# Recognition of a HEPN domain protein by a nanobody

The target is a HEPN domain-containing protein from a Candidatus Bathyarchaeota archaeon, and the sequence used may represent only one domain. Its site is largely helical, with contributions from loops, and mixes aromatic, aliphatic and charged side chains. The binder is a 113-residue nanobody. All structures and binding outcomes here are computed, and none has been tested by experiment.

Target sequence: MSEAKPSGDDYLFEIAVFLATSALNCMDEPHLYGPFRLLDALSKIVDLPKYAPCLKEDPFLQRIKAIVDEKKFLIMYNVEEFRRAIDEVVKMLAKELKRRYLETSDKEK

Starting nanobody: QVQLQESGGGLVQAGGSLRLSCAASGNISSSNLMGWYRQAPGKEREFVAAIYGGDSKNYADSVKGRFTISRDNAKNTVYLQMNSLKPEDTAVYYCASLLNEYWGQGTQVTVSS

Predicted complex (target, then binder):
Amino acid sequence: MSEAKPSGDDYLFEIAVFLATSALNCMDEPHLYGPFRLLDALSKIVDLPKYAPCLKEDPFLQRIKAIVDEKKFLIMYNVEEFRRAIDEVVKMLAKELKRRYLETSDKEK
Amino acid sequence: QVQLQESGGGLVQAGGSLRLSCAASGNISSSNLMGWYRQAPGKEREFVAAIYGGDSKNYADSVKGRFTISRDNAKNTVYLQMNSLKPEDTAVYYCASLLNEYWGQGTQVTVSS
Repeated sequence: MSEAKPSGDDYLFEIAVFLATSALNCMDEPHLYGPFRLLDALSKIVDLPKYAPCLKEDPFLQRIKAIVDEKKFLIMYNVEEFRRAIDEVVKMLAKELKRRYLETSDKEK
Repeated sequence: QVQLQESGGGLVQAGGSLRLSCAASGNISSSNLMGWYRQAPGKEREFVAAIYGGDSKNYADSVKGRFTISRDNAKNTVYLQMNSLKPEDTAVYYCASLLNEYWGQGTQVTVSS
């Protein structure tokens, strides 16, 4: 792999390739590979600002990435905790989405 | 189907080192996430280390800093470098692909005091 970082456009294209090939591969893989690949994609999306300077890093999403990068390996030895980790990430995102929506709605009033 | 073959086990004194190898053959499209597990007599099989993609790695707390997992994609081979071995590392070591659908036969590691 080249030492040079991809551009933001190249990185986005790589994520598209990752998602499409993952969807195809999941047709023939054990079903838990799906959640694992989706968490990996989430982690890649959080990194987008590193390759596209016009985007600002999001501290909340950086916390999500840290959790995901560590907890995805639970699939190897503790599927129940893997499920709980996913559930927690979903809850964190949903709570933060509601907070951001309510903030925007208050400003529009 | 994926076939996995472990090698590199043996008898070693405490403080010593061993390198385990896991060669994969067959349809390896599902082998991107690989791991090492171990089972001591009378105990449940436990996770040791995993490698995903190019160089994403994860270790059980009991082996962090002493064991290193690595991969040679050209040879379809995953390695476990075990340093500073302790008697409690004595076990049969198994290589496995994602979700334990494919396992090797195991290689014995014995660490004498």

Residues are numbered sequentially along each chain, not by an antibody convention. Each mutant is built on the best design so far, the incumbent, and compared with it.

## 1. G35L, Y52D and E101D

The binder's Tyr52, in CDR2, packs against target Phe36, Asp40 and Phe73 and hydrogen-bonds to Asp40. Gly35 in CDR1 and Glu101 in CDR3 only graze target Met76 and Pro30, respectively. With G35L, Y52D and E101D, the binder is predicted to bind far less tightly.

No reliable pose emerges. Replacing a ring with a carboxylate beside target Asp40 is a plausible cause, but the three effects cannot be separated.

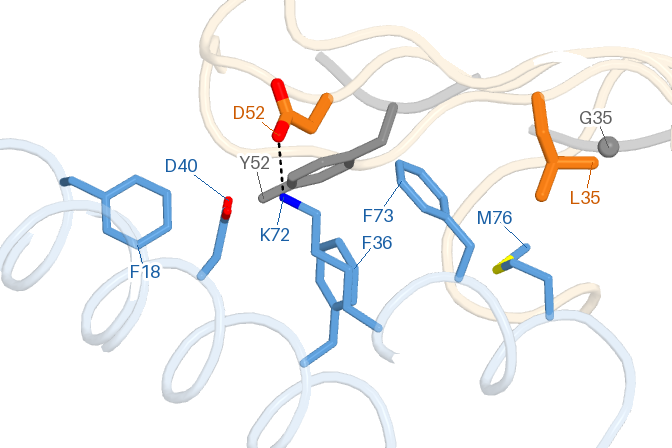
Y52D and G35L near target Phe36, Asp40, Phe73 and Met76, with old side chains gray, new ones orange and target residues blue. Each close-up shows one of several predicted models, with close polar atoms joined by dashes; the description keeps to bonds found in a majority of the models.

## 2. S31W, Y52K and L98T

Besides Tyr52, this mutant alters CDR1 Ser31, which brushes target Tyr33, and CDR3 Leu98, which packs against target Tyr33 and Ile75. Modelled against the target, it shows a loss in affinity.

Lys52 forms a salt bridge with target Asp40 but loses Phe73. Trp31 reaches target Phe18, and Thr98 shifts to target Pro30. The new contacts apparently fail to repay the lost packing.

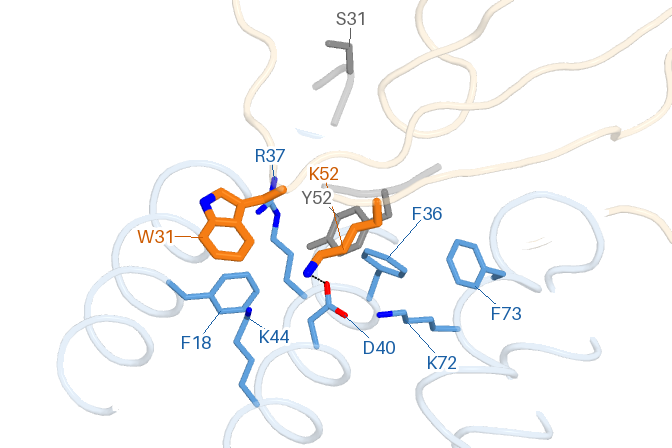
Y52K and S31W near target Phe18, Phe36, Asp40 and Phe73.

## 3. L33S

The binder's Leu33, in CDR1, lies against target Phe36, Phe73 and Met76. There is reason to expect that L33S makes binding much weaker.

The mutant finds no convincing pose. A small, polar serine probably leaves this hydrophobic cluster unfilled.

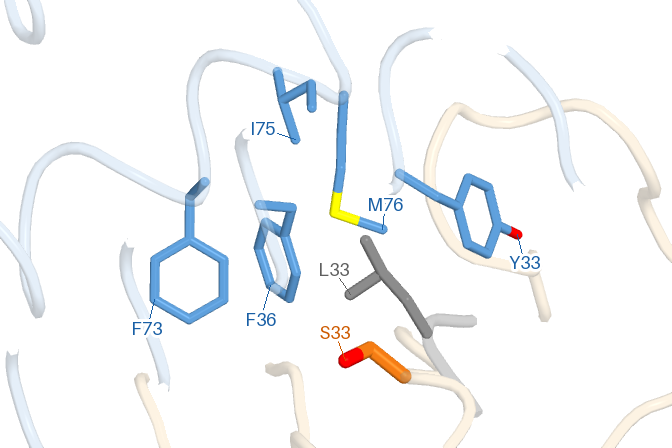
L33S beside target Phe36, Phe73 and Met76.

## 4. N32Y

Asn32, in CDR1, makes only glancing contact with target Tyr33. The N32Y mutant is predicted to bind better, and it becomes the incumbent.

The new tyrosine packs against target Glu29 and Tyr33 and hydrogen-bonds to Glu29. Elsewhere, the binder's Ser31 gains a backbone hydrogen bond to target Arg37, Tyr52 meets target Lys72, and Ser56 meets target Phe73. The larger side chain seems to reach surface that asparagine leaves unused.

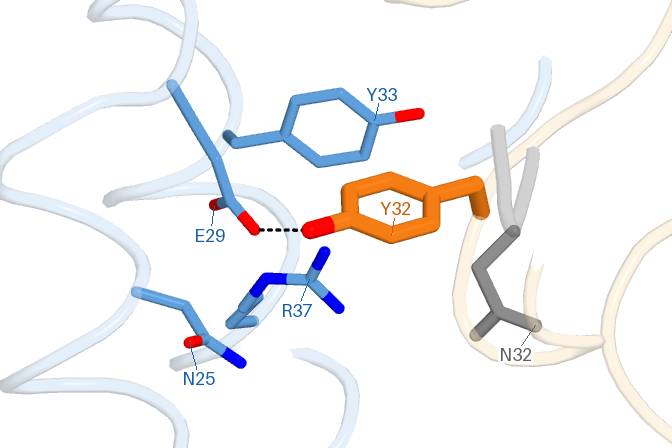
N32Y beside target Glu29 and Tyr33.

## 5. S31T, Y32E and Y52R

The binder's Ser31, Tyr32 and Tyr52 now hydrogen-bond to target Arg37, Glu29 and Asp40, respectively. Introduced into the incumbent, S31T, Y32E and Y52R produce a large predicted loss in binding.

No dependable pose results. Two packing rings disappear and an acid is placed near target Glu29, any of which could contribute.

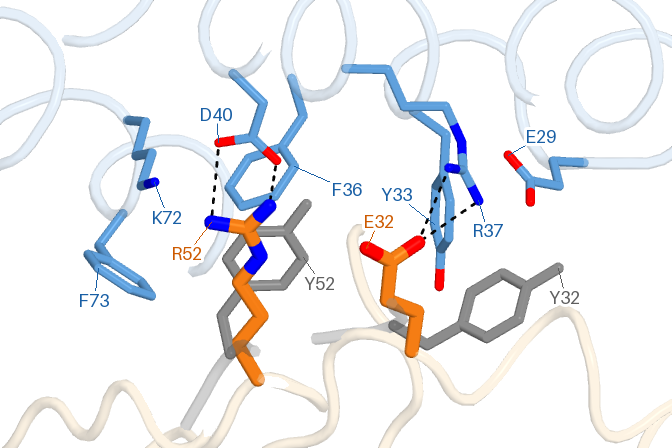
Y52R and Y32E near target Glu29, Tyr33, Phe36 and Asp40.

## 6. S56N

Ser56, in CDR2, rests on target Phe73. With S56N, the modelled binder appears to bind less tightly.

Asparagine keeps that contact and adds no hydrogen bond in this background. The contacts do not explain the decline.

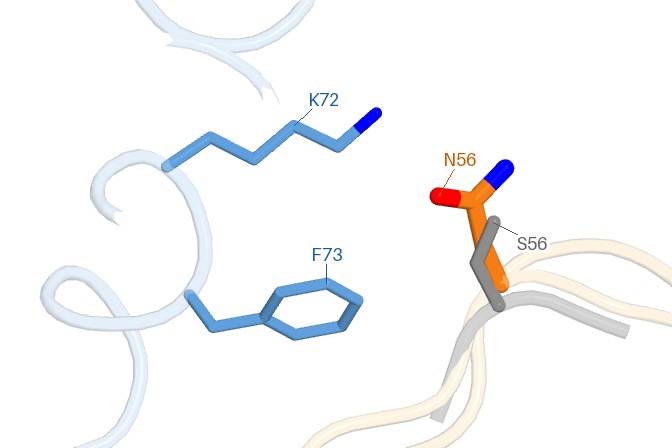
S56N beside target Lys72 and Phe73.

## 7. K57P

Lys57, in CDR2, scarcely reaches target Phe73. For mutant K57P, the computed result is a loss in affinity.

Proline makes no steady contact. The binder's Asp55 gains a salt bridge with target Lys72 but approaches the like-charged Asp40, while binder Tyr32, Ser56 and Leu99 lose packing on target Glu29, Phe73 and Ile75, respectively. Proline's constrained backbone may reshape the loop and shift the whole binder.

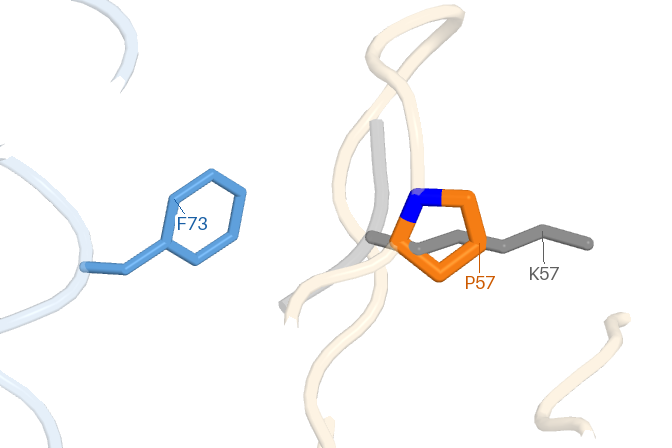
K57P near target Phe73.

## 8. N58D

Asn58, also in CDR2, packs against target Phe73. The N58D substitution is expected to make binding much weaker.

Aspartate has nearly the same shape and retains the contact, so charge is the likely difficulty. A carboxylate is poorly suited to an aromatic surface with target Glu70 nearby.

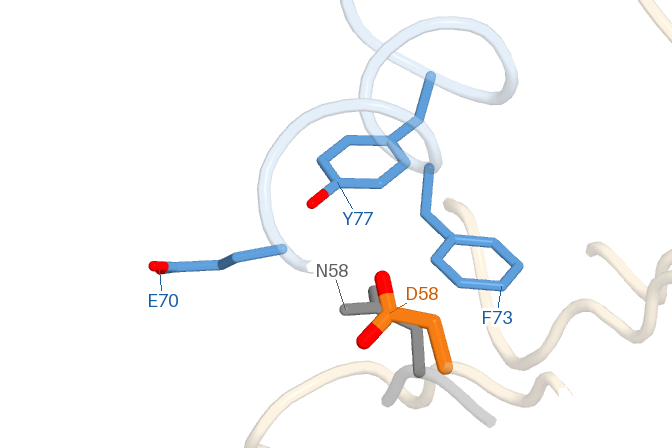
N58D beside target Glu70, Phe73 and Tyr77.

## 9. Y52L

The incumbent's Tyr52 spans target Phe36, Asp40, Lys72 and Phe73, with a hydrogen bond to Asp40. The Y52L mutant probably binds far worse, according to the prediction.

It has no well-defined pose. Hydrophobicity alone seems insufficient, since leucine lacks the reach and flat face of the ring.

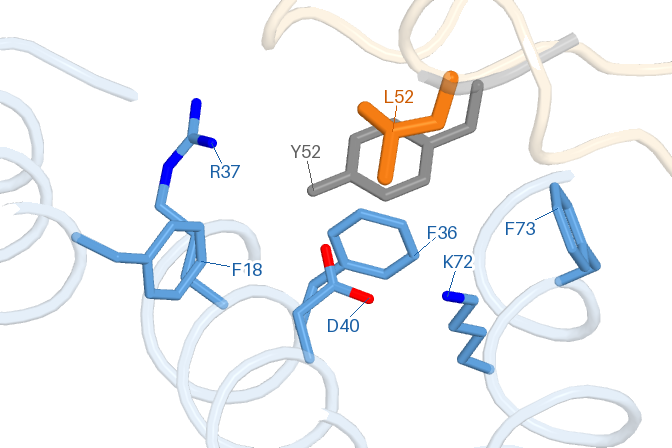
Y52L among target Phe36, Asp40, Lys72 and Phe73.

## 10. Y52H

Here the same tyrosine, with its packing and its bond to target Asp40, gives way to histidine. Introduced into the incumbent, Y52H produces a large computed loss in binding.

His52 still touches target Phe36 and hydrogen-bonds to Asp40, but loses Lys72 and Phe73. Keeping that bond is therefore not enough, and the smaller, more polar ring is probably a poor fit.

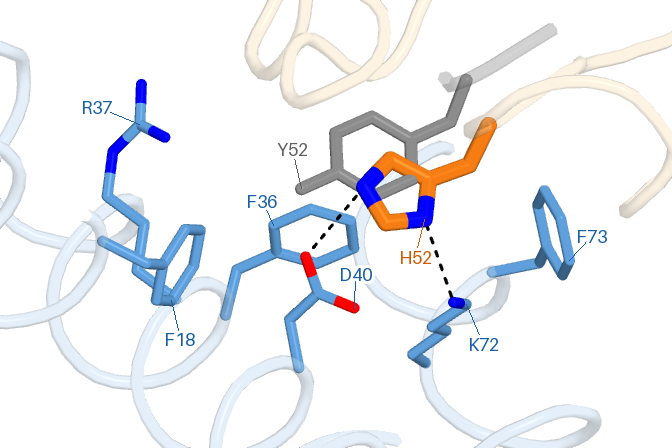
Y52H among target Phe36, Asp40, Lys72 and Phe73.

## 11. N58G

This substitution removes the Asn58 side chain that lies on target Phe73. With N58G, the binder is predicted to bind less tightly.

Glycine hardly meets Phe73, and the binder's Ser56 also loses its packing there, though it bonds to target Lys72. Tyr52 leaves Lys72 and switches its hydrogen bond from target Asp40 to Arg37, while binder Leu33 gains target Tyr33. Poorer coverage of Phe73 may be responsible in this background.

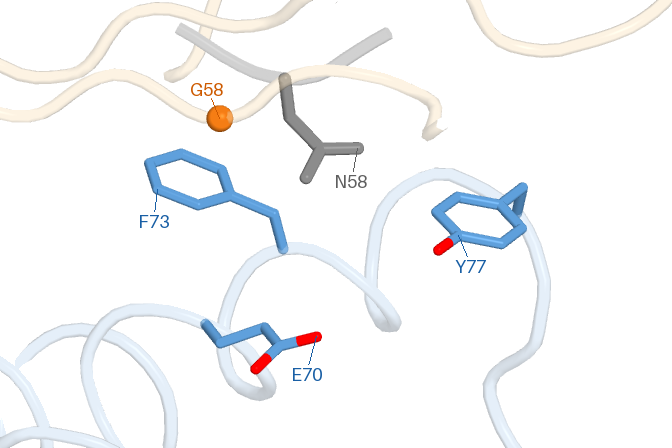
N58G beside target Glu70, Phe73 and Tyr77.

## 12. Y52F, L98P and N100H

Tyr52 still spans target Phe36, Asp40, Lys72 and Phe73. In CDR3, Leu98 now only skims target Pro30 and Tyr33, and Asn100 skims target Met76. The triple mutant shows a predicted gain in affinity and becomes the incumbent.

Phe52 packs only on target Phe36, and Pro98 settles on target Met76. His100 packs against target Pro30 and Tyr33 and hydrogen-bonds to the latter, which binder Leu33 also reaches. Binder Ser31 loses its bond to target Arg37, and binder Tyr32 and Tyr37 lose packing on target Glu29 and Met76, respectively.

The new CDR3 contacts may outweigh these losses, although no substitution can be credited alone. The hydroxyl at position 52 appears dispensable in this combination.

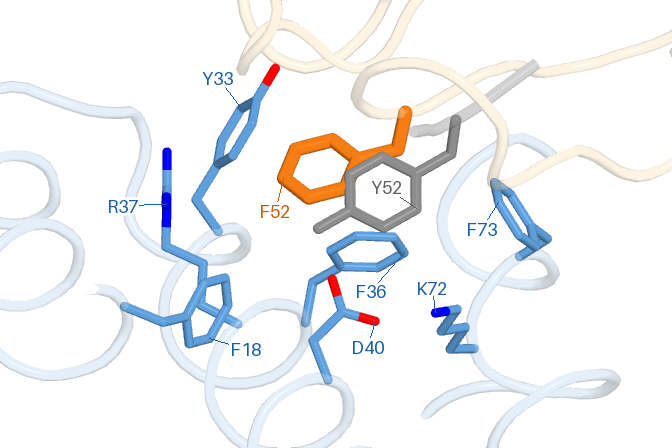
Y52F near target Phe36, Asp40, Lys72 and Phe73.

## 13. S56E, P98F and L99I

Ser56 now lies at the fringe of target Lys72 and Phe73. Pro98 rests on target Met76, and Leu99 on target Leu32, Tyr33 and Ile75. There is reason to expect that S56E, P98F and L99I together make binding much weaker.

Glu56 forms a salt bridge with target Lys72 but sits close to the acidic Asp40 and Asp69. Ile99 keeps leucine's partners. Phe98 takes over target Pro30 and Tyr33, which the binder's His100 loses. Despite some regained contacts elsewhere, charge repulsion and displacement of the histidine are both plausible causes.

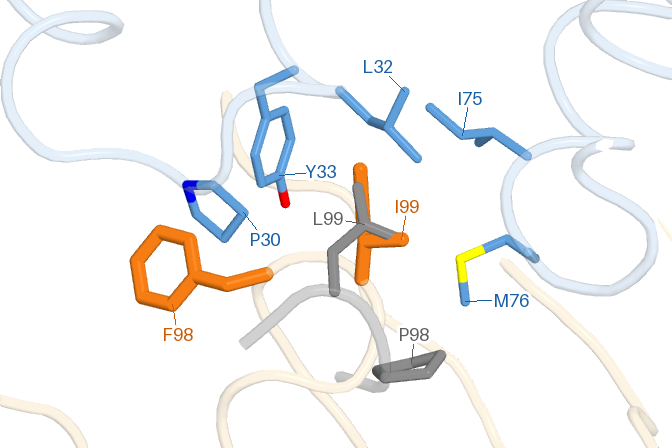
L99I and P98F near target Pro30, Leu32, Tyr33, Ile75 and Met76.

## 14. S56N

This substitution is now made in the Phe52 background, where Ser56 only grazes target Lys72 and Phe73. The S56N mutant is predicted to bind better and becomes the incumbent.

Asn56 packs on Phe73 and hydrogen-bonds to both Asp40 and Lys72 of the target, as an amide can by donating and accepting. The contrast with mutant 6 suggests that context matters: removing the Tyr52 hydroxyl may have freed Asp40 for a new partner.

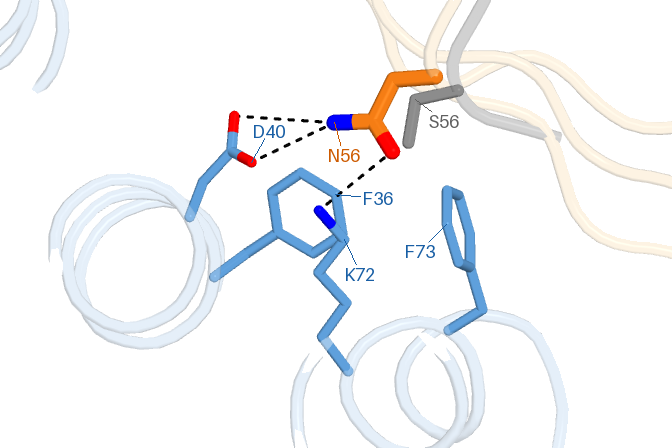
S56N among target Asp40, Lys72 and Phe73.

## 15. Y32I, L33M and S97R

The binder's Tyr32 and CDR3 Ser97 lightly touch target Tyr33. Binder Leu33 makes a backbone hydrogen bond to that residue and packs against it, Phe36, Phe73 and Met76. Introduced into the incumbent, Y32I, L33M and S97R produce a large modelled loss in binding.

Ile32 has no stable contact, Arg97 remains marginal, and Met33 keeps the hydrophobic cluster but loses target Tyr33. Binder Pro98 gains a backbone bond to Tyr33, but Asn56, Asn58 and His100 lose their bonds to target Asp40, Glu70 and Tyr33, respectively. The damage seems distributed and cannot be assigned to one substitution.

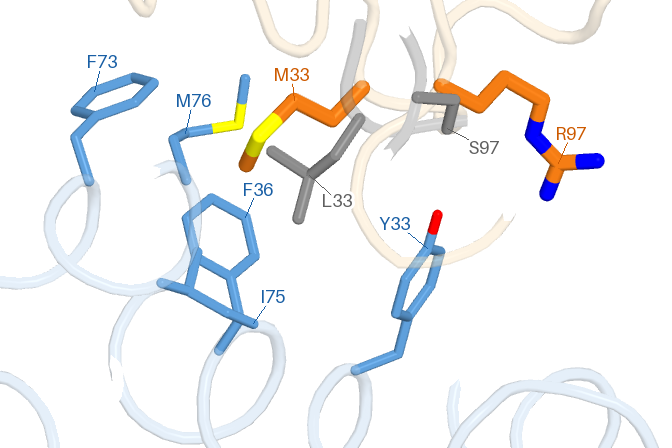
L33M and S97R near target Tyr33, Phe36, Phe73 and Met76.

## 16. S31V

Ser31 sits in slight contact with target Asn25, Glu29, Tyr33 and Arg37. With S31V, the binder is expected to bind far less tightly.

No credible pose is found, a result that such light contacts do not readily explain. A branched, nonpolar side chain may crowd this polar edge or disturb CDR1.

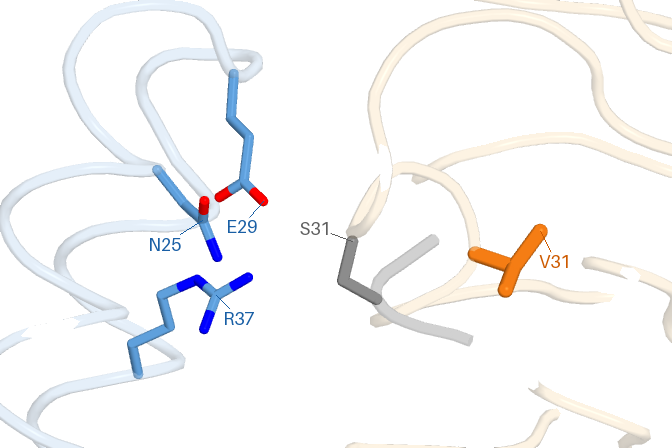
S31V beside target Asn25, Glu29 and Arg37.

## 17. N58G

Asn58 now hydrogen-bonds to target Glu70 as well as packing on Phe73. Modelled against the target, mutant N58G shows essentially no change in affinity, and the incumbent stays.

Glycine gives up the bond and most of the packing, while binder Leu33 gains target Ile75 and Phe52 gains target Arg37. These gains, and the presence of Asn56 beside Phe73, may explain why the removal is tolerated here but not in mutant 11.

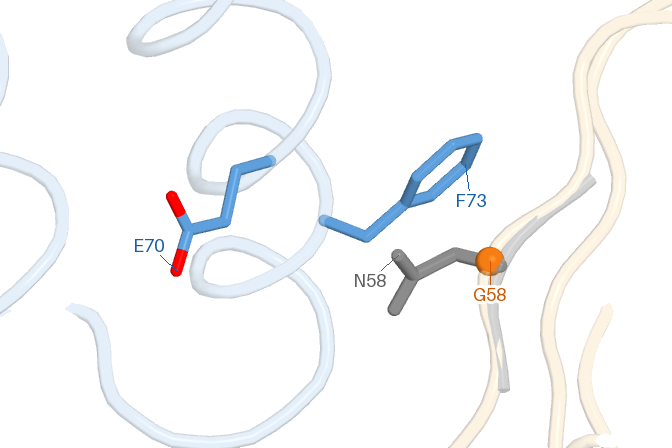
N58G beside target Glu70 and Phe73.

## The resulting design

The best design is mutant 14, which carries N32Y, Y52F, S56N, L98P and N100H. It has a confidently modelled interface and is predicted to bind far better than the starting nanobody.

Final sequence: QVQLQESGGGLVQAGGSLRLSCAASGNISSSYLMGWYRQAPGKEREFVAAIFGGDNKNYADSVKGRFTISRDNAKNTVYLQMNSLKPEDTAVYYCASPLHEYWGQGTQVTVSS

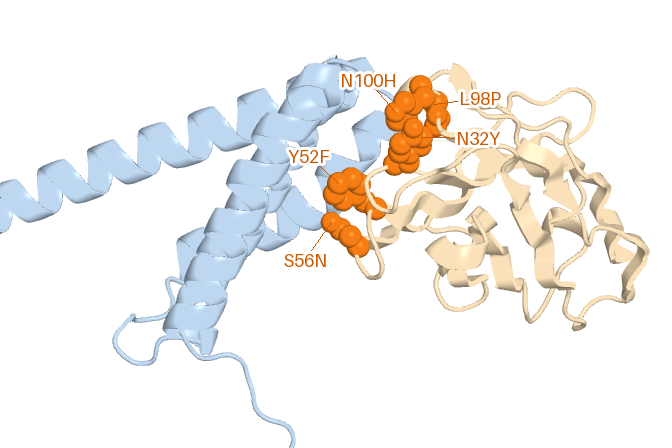
The final complex, with the target pale blue, the binder pale orange and side chains that differ from the start as orange spheres.

## What the target asks of a binder

The predictions favor hydrophobic coverage of target Phe36, Phe73 and Met76, centered on the binder's Leu33 and supported by Ala50 and framework Phe47. Framework Tyr37 adds a hydrogen bond to the Met76 backbone. Binder position 52 does best with a six-membered aromatic ring, either tyrosine or phenylalanine.

Around target Tyr33, the favored binder has tyrosine at 32, which helps when introduced although its contacts later fade. It also has Pro98, Leu99 and His100 in CDR3, a combination that covers target Pro30, Leu32, Tyr33, Ile75 and Met76. Near target Asp40, Glu70 and Lys72, neutral amides suit binder positions 56 and 58. Asn56 helps only in the later background, where Asn58 can also be spared.

The predictions argue against serine at binder position 33, leucine or histidine at 52, proline at 57, valine at 31 and aspartate at 58. Every mutant that places a charge at 52 or 56 also fares worse, even with a new salt bridge, though each carries other substitutions too.